The target is a DUF1573 domain-containing protein from Flavobacteriaceae.

Target sequence: MKLKYILVSSLLLAFVFSMAQDKGSLVFDNTVCNYGTLKYGEYAECEFNFTNNGKSDLLINSVKSNSRSLTFKLTDSLILKNQKGKLIVIYDTNDEGPIRKTITIFSDGEPSVYTLSLKGRVLPKP

Starting nanobody, numbered sequentially along its chain: EVQLVESGGGLVQPGGSLRLSCAASGRTSNTRSQGWYRQAPGKGRELVAGITSDPGRTGYADSVKGRFTISRDNAKNTLYLQMNSLRPEDTAVYYCAFVRLLVSGNELDAEIYWGQGTLVTVSS

Predicted complex (target, then binder):
């Protein structure tokens, strides 16, 4: 047991050294996008523009949502230092009713996690 | 699957030049960004040079800017790194990386494929 704790402590120390490296950091122009009121079946997208204002390049590891009604488009997941990027979020407007969704972006930057919100509603099928 | 084969590493004197190549094969669709990383002993892996998918913008670590040039040949699925004016601190294992974007339901994941690494040693 004591040897395990020593080895774990050594690994944690090495991990802390790795985390001291220069990292990227995303700055979003907006963190909330409102689709407004959409007709059933209408094409609908939201756009989140961002810039890597960090000290290094950044990799977006994943983009996840609490809704299956979203489709993501991301041109590149590698965001060079001082470069801009864009996340497009398409909503399936066959899913009628209110839109209250959260998007989570995971990255190798600092902070490593970003949260975005979607609002709006889809009118019932005519 | 993407398979990456690196070549061009070796021993070189300070001030010398090397050209690294990374040939990609297999499922290369959905490849977006590509890059060269390096890892020196006792250090983390760092991005040295990157190239985006559209438009093909390039970026470089400050330590190599002006000395290294990343390029690619889409017809050959090959990524290159031209390294000029090499310094002892450029000594590292160099890895190419291809980033694929995978869309699955309500998720988008970046999957990084790595080559085996090629050693560059710059020694007087």
């Amino acid at each position: 047991m004591k040897l395990k704790y020593i080895l774990v402590s050594s690994l944690l120390l090495a991990f802390v050294f790795s985390m001291a490296q220069d990292k990227g950091s995303l700055v979003f122009d907006n963190t909330v996008c409102n689709y407004g009121t959409l007709k059933y079946g209408e094409y609908a997208e939201c756009e989140f523009n961002f810039t890597n204002n960090g000290k290094s390049d950044l990799l977006i590891n994943s983009v996840k949502s609490n809704s299956r009604s979203l489709t993501f488009k991301l041109t590149d997941s590698l965001i060079l230092k001082n470069q801009k990027g864009k996340l497009i979020v398409i909503y399936d407007t066959n899913d009628e009713g209110p839109i209250r969704k959260t998007i989570t972006i995971f990255s190798d930057g600092e902070p490593s996690v970003y949260t975005l919100s979607l609002k709006g509603r889809v009118l019932p099928k005519p | 699957e993407v398979q990456l084969v690196e070549s061009g590493g070796g021993l070189v004197q300070p001030g010398g030049s090397l050209r690294l190549s990374c040939a990609a094969s297999g499922r290369t669709s959905n490849t977006r960004s590509q890059g060269w990383y390096r890892q020196a002993p006792g250090k983390g892996r760092e991005l040295v040079a990157g190239i985006t998918s559209d438009p093909g913008r390039t970026g470089y670590a400050d330590s190599v800017k002006g000395r290294f040039t990343i390029s690619r040949d889409n017809a050959k699925n090959t990524l290159y790194l031209q390294m000029n004016s090499l310094r002892p601190e450029d000594t590292a294992v160099y890895y190419c990386a291809f980033v694929r974007l995978l869309v699955s339901g309500n998720e988008l994941d970046a999957e990084i494929y790595w080559g085996q690494g090629t050693l560059v040693t710059v020694s007087s």

All structures and binding effects described here are computed, not measured.

## Trial 1: positions 32 and 53

We begin with leucine in place of the nanobody's Arg32, in CDR1, and arginine in place of Ser53, in CDR2. The pair is predicted to be strongly deleterious. Both original residues hydrogen-bond to the backbone of the target's Thr75, and Ser53 also bonds to its Asp76. The variant cannot be placed reliably, so blame is hard to assign. The starting design remains the parent.

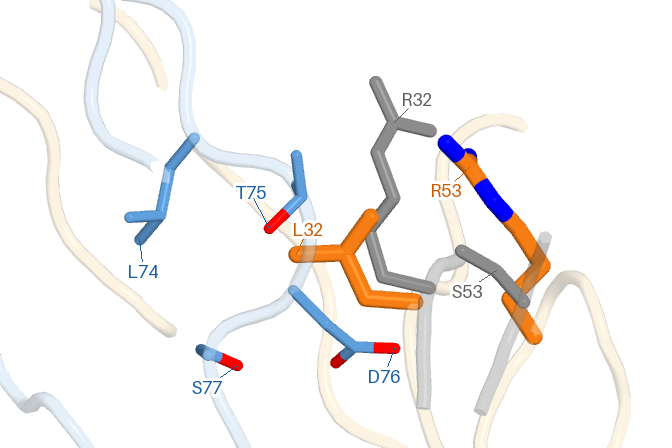
Leu32 and Arg53 near target residues Thr75 and Asp76, with old side chains gray, new ones orange and the target blue. The close-ups each come from a single predicted structure, whose polar contacts are dashed; some don't hold up in repeat predictions, and the text doesn't count them.

## Trial 2: positions 101 and 105

In CDR3, we try isoleucine in place of Leu101 and aspartate in place of Gly105. The result is predicted to be beneficial and becomes the parent. Leu101 rests against the target's Leu74, while isoleucine also reaches Asp76 and Ser77. Asp105 only grazes the target's Arg68, though their charges are complementary. Either change could be responsible.

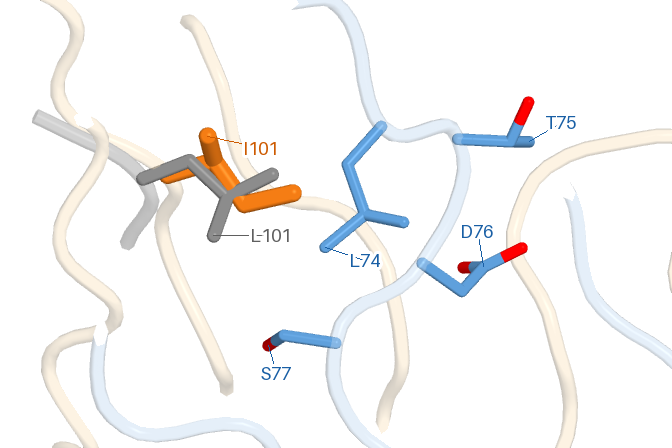
Isoleucine in place of Leu101, with target residues Leu74, Asp76 and Ser77.

## Trial 3: position 106

Valine in place of Asn106, also in CDR3, is predicted to be deleterious, so the parent stands. The asparagine makes backbone hydrogen bonds with the target's Ser65 and Leu70, bonds to Ser65 through its side chain, and lies against Ser67 and Arg68. Valine keeps only the Ser65 backbone bond and the Arg68 contact.

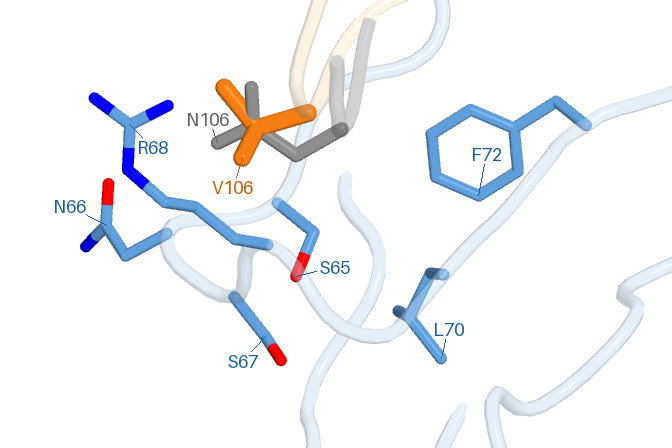
Valine in place of Asn106, with target residues Ser65, Ser67, Arg68 and Leu70.

## Trial 4: position 106

What about leucine in place of Asn106? This is predicted to be deleterious too, and we set it aside. Leucine touches both Ser67 and Arg68 on the target, but like valine it gives up the Leu70 backbone bond and the side-chain bond to Ser65.

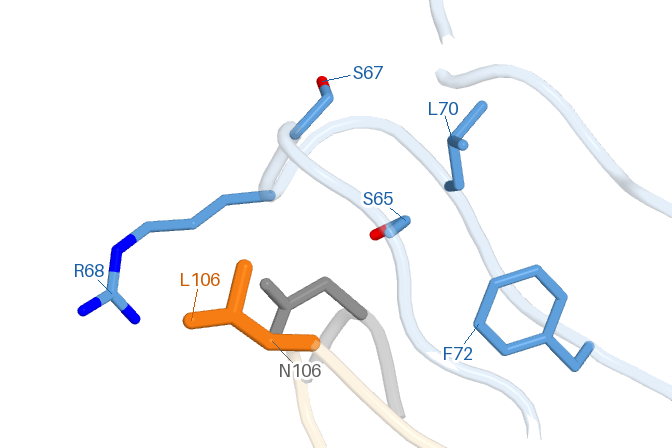
Leucine in place of Asn106, with target residues Ser65, Ser67, Arg68 and Leu70.

## Trial 5: positions 33 and 106

Next come arginine in place of Ser33, in CDR1, and aspartate in place of Asn106. They are predicted to be strongly deleterious, and neither is kept. The small serine hydrogen-bonds to the target's Asp76 and sits against Leu78. Although each new charge could have an opposite partner nearby, no dependable complex emerges to show what goes wrong.

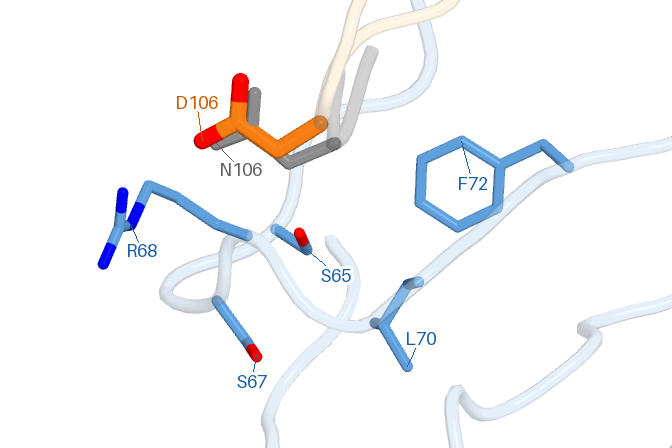
Aspartate in place of Asn106, with target residues Ser65, Ser67 and Arg68.

## Trial 6: positions 33 and 103

With alanine in place of Ser33 and glycine in place of Val103, in CDR3, the effect is predicted to be strongly deleterious. Alanine lacks the hydroxyl that bonds to the target's Asp76. Val103 merely brushes the target's Thr71 and Phe72, but glycine could loosen the loop. The variant's placement is too uncertain to separate these possibilities, and the parent stays.

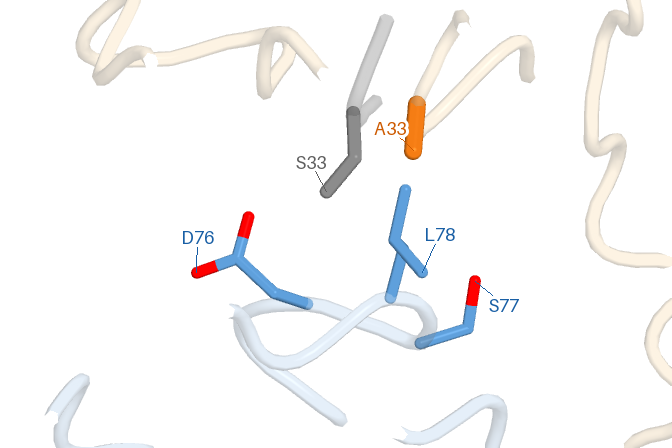
Alanine in place of Ser33, with target residues Asp76, Ser77 and Leu78.

## Trial 7: positions 99 and 106

Now we put phenylalanine in place of Val99, in CDR3, and glycine in place of Asn106. This combination is predicted to be strongly beneficial, giving us a new parent. Valine scarcely reaches the target's Leu59, whereas the larger ring settles against it, plausibly burying hydrophobic surface. Glycine retains the backbone bonds to the target's Ser65 and Leu70. We cannot divide the credit, but the gain comes despite Arg32 losing its bond to the target's Thr75.

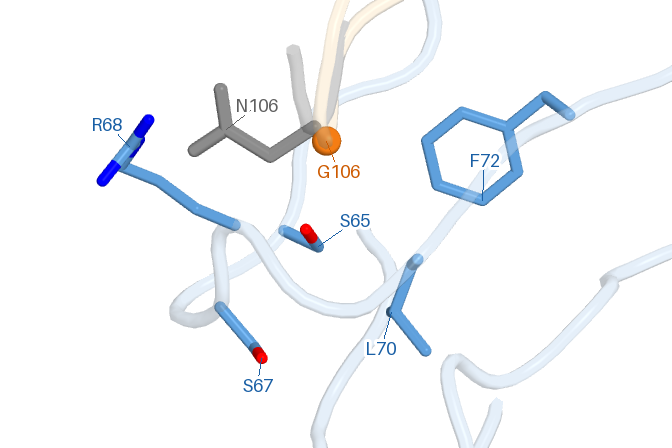
Glycine in place of Asn106, with target residues Ser65, Ser67, Arg68 and Leu70.

## Trial 8: position 53

Phenylalanine in place of Ser53 is predicted to be neutral, leaving the parent unchanged. The side-chain hydrogen bond to the target's Asp76 disappears, while the backbone bond survives and the nanobody's Ser33 gains contacts with Asp76 and Leu78. The hydroxyl at 53 appears dispensable.

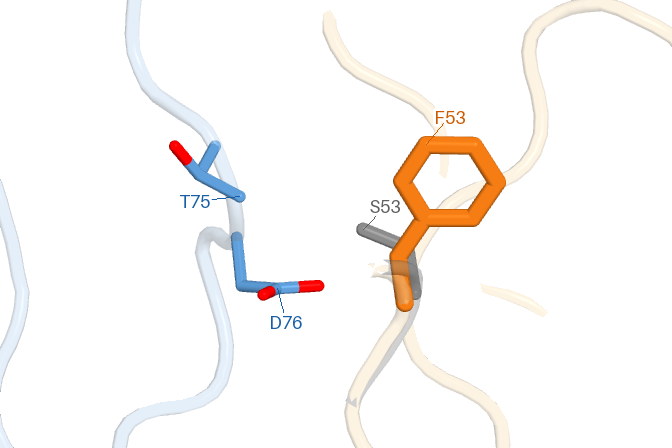
Phenylalanine in place of Ser53, with target residues Thr75 and Asp76.

## Trial 9: position 106

Here we have tryptophan in place of Gly106, a change that is predicted to be neutral and is not adopted. Glycine's bonds to the target's Ser65 and Leu70 give way to contact with Ser67 and Arg68. So neither small size nor those bonds seem essential, and the contacts alone do not explain why valine and leucine fare poorly.

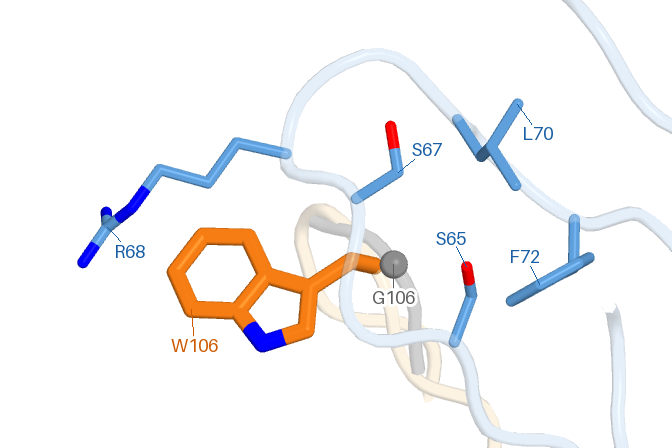
Tryptophan in place of Gly106, with target residues Ser65, Ser67, Arg68 and Leu70.

## Trial 10: position 52

In CDR2, valine in place of Thr52 is predicted to be beneficial, and this design takes over as the parent. Both side chains nestle against the target's Asp76 and Leu80, so no new contact accounts for the gain. Valine has a methyl where threonine has a hydroxyl, which may better suit the hydrophobic Leu80.

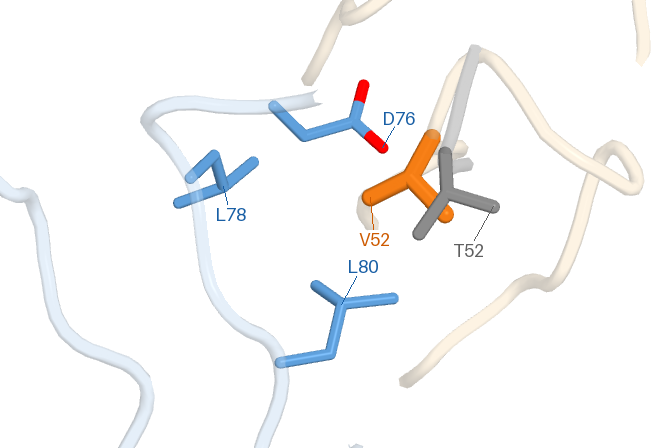
Valine in place of Thr52, with target residues Asp76, Leu78 and Leu80.

## Trial 11: positions 106 and 112

Take glutamine in place of Gly106 together with alanine in place of Ile112, in CDR3. The outcome is predicted to be strongly deleterious, so we keep the parent. Glutamine touches the target's Ser67 and Arg68 but loses the Leu70 bond, and alanine no longer reaches Leu59. The nanobody's Phe99 also loses contact with the target's Leu78, and its Asp109 loses a salt bridge to Lys64. Since tryptophan is tolerated at 106, shortening Ile112 is a plausible, unproven cause.

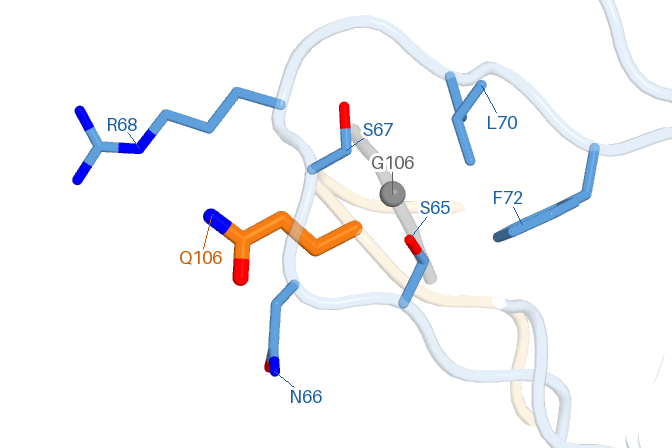
Glutamine in place of Gly106, with target residues Ser65, Ser67, Arg68 and Leu70.

## Trial 12: positions 54 and 105

Arginine in place of Asp54, in CDR2, accompanies proline in place of Asp105. Together they are predicted to be neutral and are not carried forward. Position 54 only skims the target's Asp76 with either charge, and proline preserves the contact that Asp105 now makes with the target's Arg68.

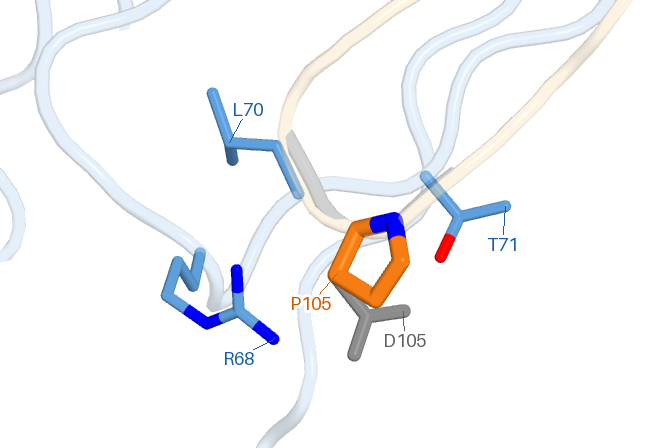
Proline in place of Asp105, with target residues Arg68, Leu70 and Thr71.

## Trial 13: positions 32 and 54

This trial has aspartate in place of Arg32 and arginine in place of Asp54. It is predicted to be strongly deleterious, and the parent holds. Arg32 has no stable contact here, but aspartate brings a negative charge close to the target's Asp76. Arg54 makes no lasting contact and is tolerated in the previous trial, so repulsion from Asp32 is the likelier cause.

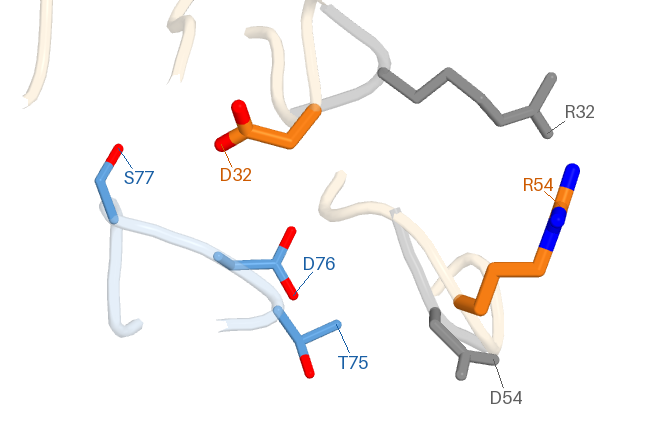
Aspartate in place of Arg32 and arginine in place of Asp54, with target residues Thr75, Asp76 and Ser77.

## Trial 14: position 105

On its own, proline in place of Asp105 is predicted to be neutral, and we retain aspartate. Both lean against the target's Arg68, suggesting that this contact does not require a negative charge.

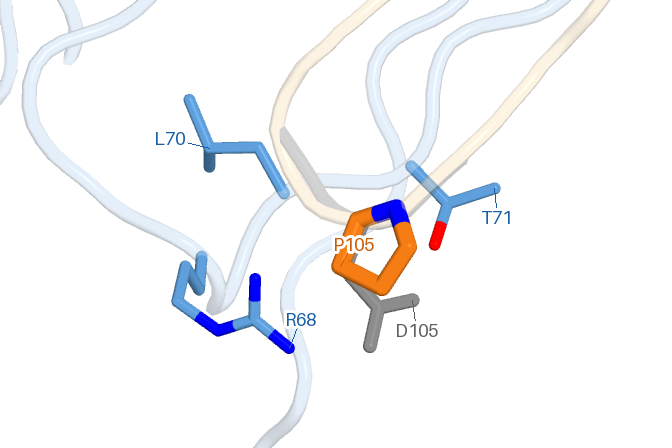
Proline in place of Asp105, with target residues Arg68, Leu70 and Thr71.

## Trial 15: positions 109 and 110

In CDR3, threonine in place of Asp109 and valine in place of Ala110 are predicted to be deleterious, so both are dropped. Valine keeps alanine's backbone bond to the target's Asn61 and adds contact with Ser77. Threonine, however, cannot form a salt bridge with the target's Lys64, and the nanobody's Glu107 loses its bridge to that lysine too. The lost charge pairing may outweigh the added contact.

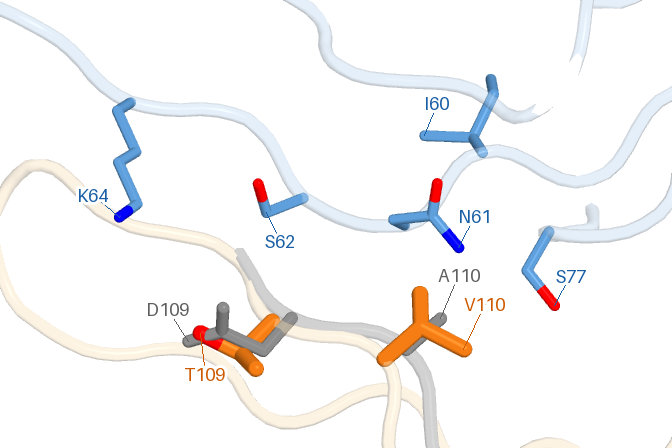
Threonine in place of Asp109 and valine in place of Ala110, with target residues Asn61, Lys64 and Ser77.

## Trial 16: positions 108 and 109

Consider isoleucine in place of Leu108, in CDR3, with serine in place of Asp109. The pair is predicted to be deleterious, and the parent is retained. Isoleucine preserves leucine's backbone bond to the target's Val63 and its contacts with Val63, Phe72 and Leu74. Serine forfeits the Lys64 salt bridge, and the nanobody's Gly106 loses its bonds to the target's Ser65. Losing Asp109 is common to this trial and the previous one, though it is never tested alone.

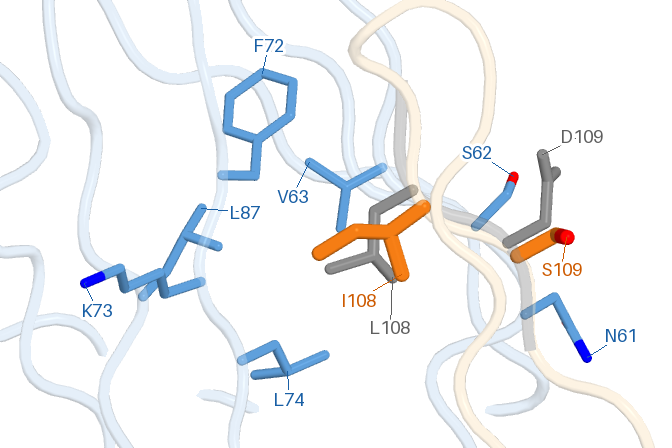
Isoleucine in place of Leu108 and serine in place of Asp109, with target residues Ser62, Val63, Phe72 and Leu74.

## The overall design

The best design comes from trial 10 and carries Val52, Phe99, Ile101, Asp105 and Gly106. It is predicted to be a large improvement on the start, with a confidently modelled interface.

Final sequence: EVQLVESGGGLVQPGGSLRLSCAASGRTSNTRSQGWYRQAPGKGRELVAGIVSDPGRTGYADSVKGRFTISRDNAKNTLYLQMNSLRPEDTAVYYCAFFRILVSDGELDAEIYWGQGTLVTVSS

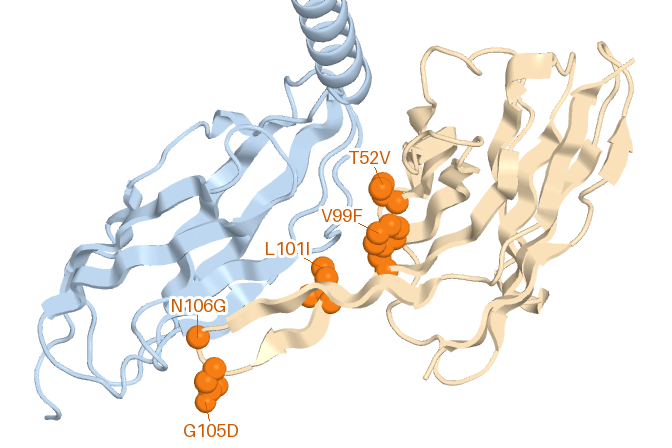
The final complex, with the target pale blue, the nanobody pale orange and side chains that differ from the start as orange spheres.

## What this target wants

The predictions favor a CDR3 that pairs its backbone with the target's strand, through Gly106, Leu108 and Ala110 opposite Ser65, Val63 and Asn61. They favor substantial hydrophobic side chains around it: Phe99 and Ile112 against the target's Leu59, Ile101 against Leu74, and Leu108 against Val63, Phe72 and Leu74. Acidic residues at 107 and 109 complement the target's Lys64.

Beyond CDR3, valine is preferred to threonine at 52, beside the target's Leu80, and the nanobody's Leu47, Arg57 and Asp62 meet the target's Asp57, Gln83 and Lys81 in contacts these trials do not vary. There is some latitude at 53, 54 and 105, and tryptophan can stand in for glycine at 106.

The predictions argue against valine or leucine at 106. More tentatively, because the evidence comes from paired changes, they discourage replacing Ser33, shortening Ile112, removing the charge at 109, or placing an acid at 32 near the target's Asp76.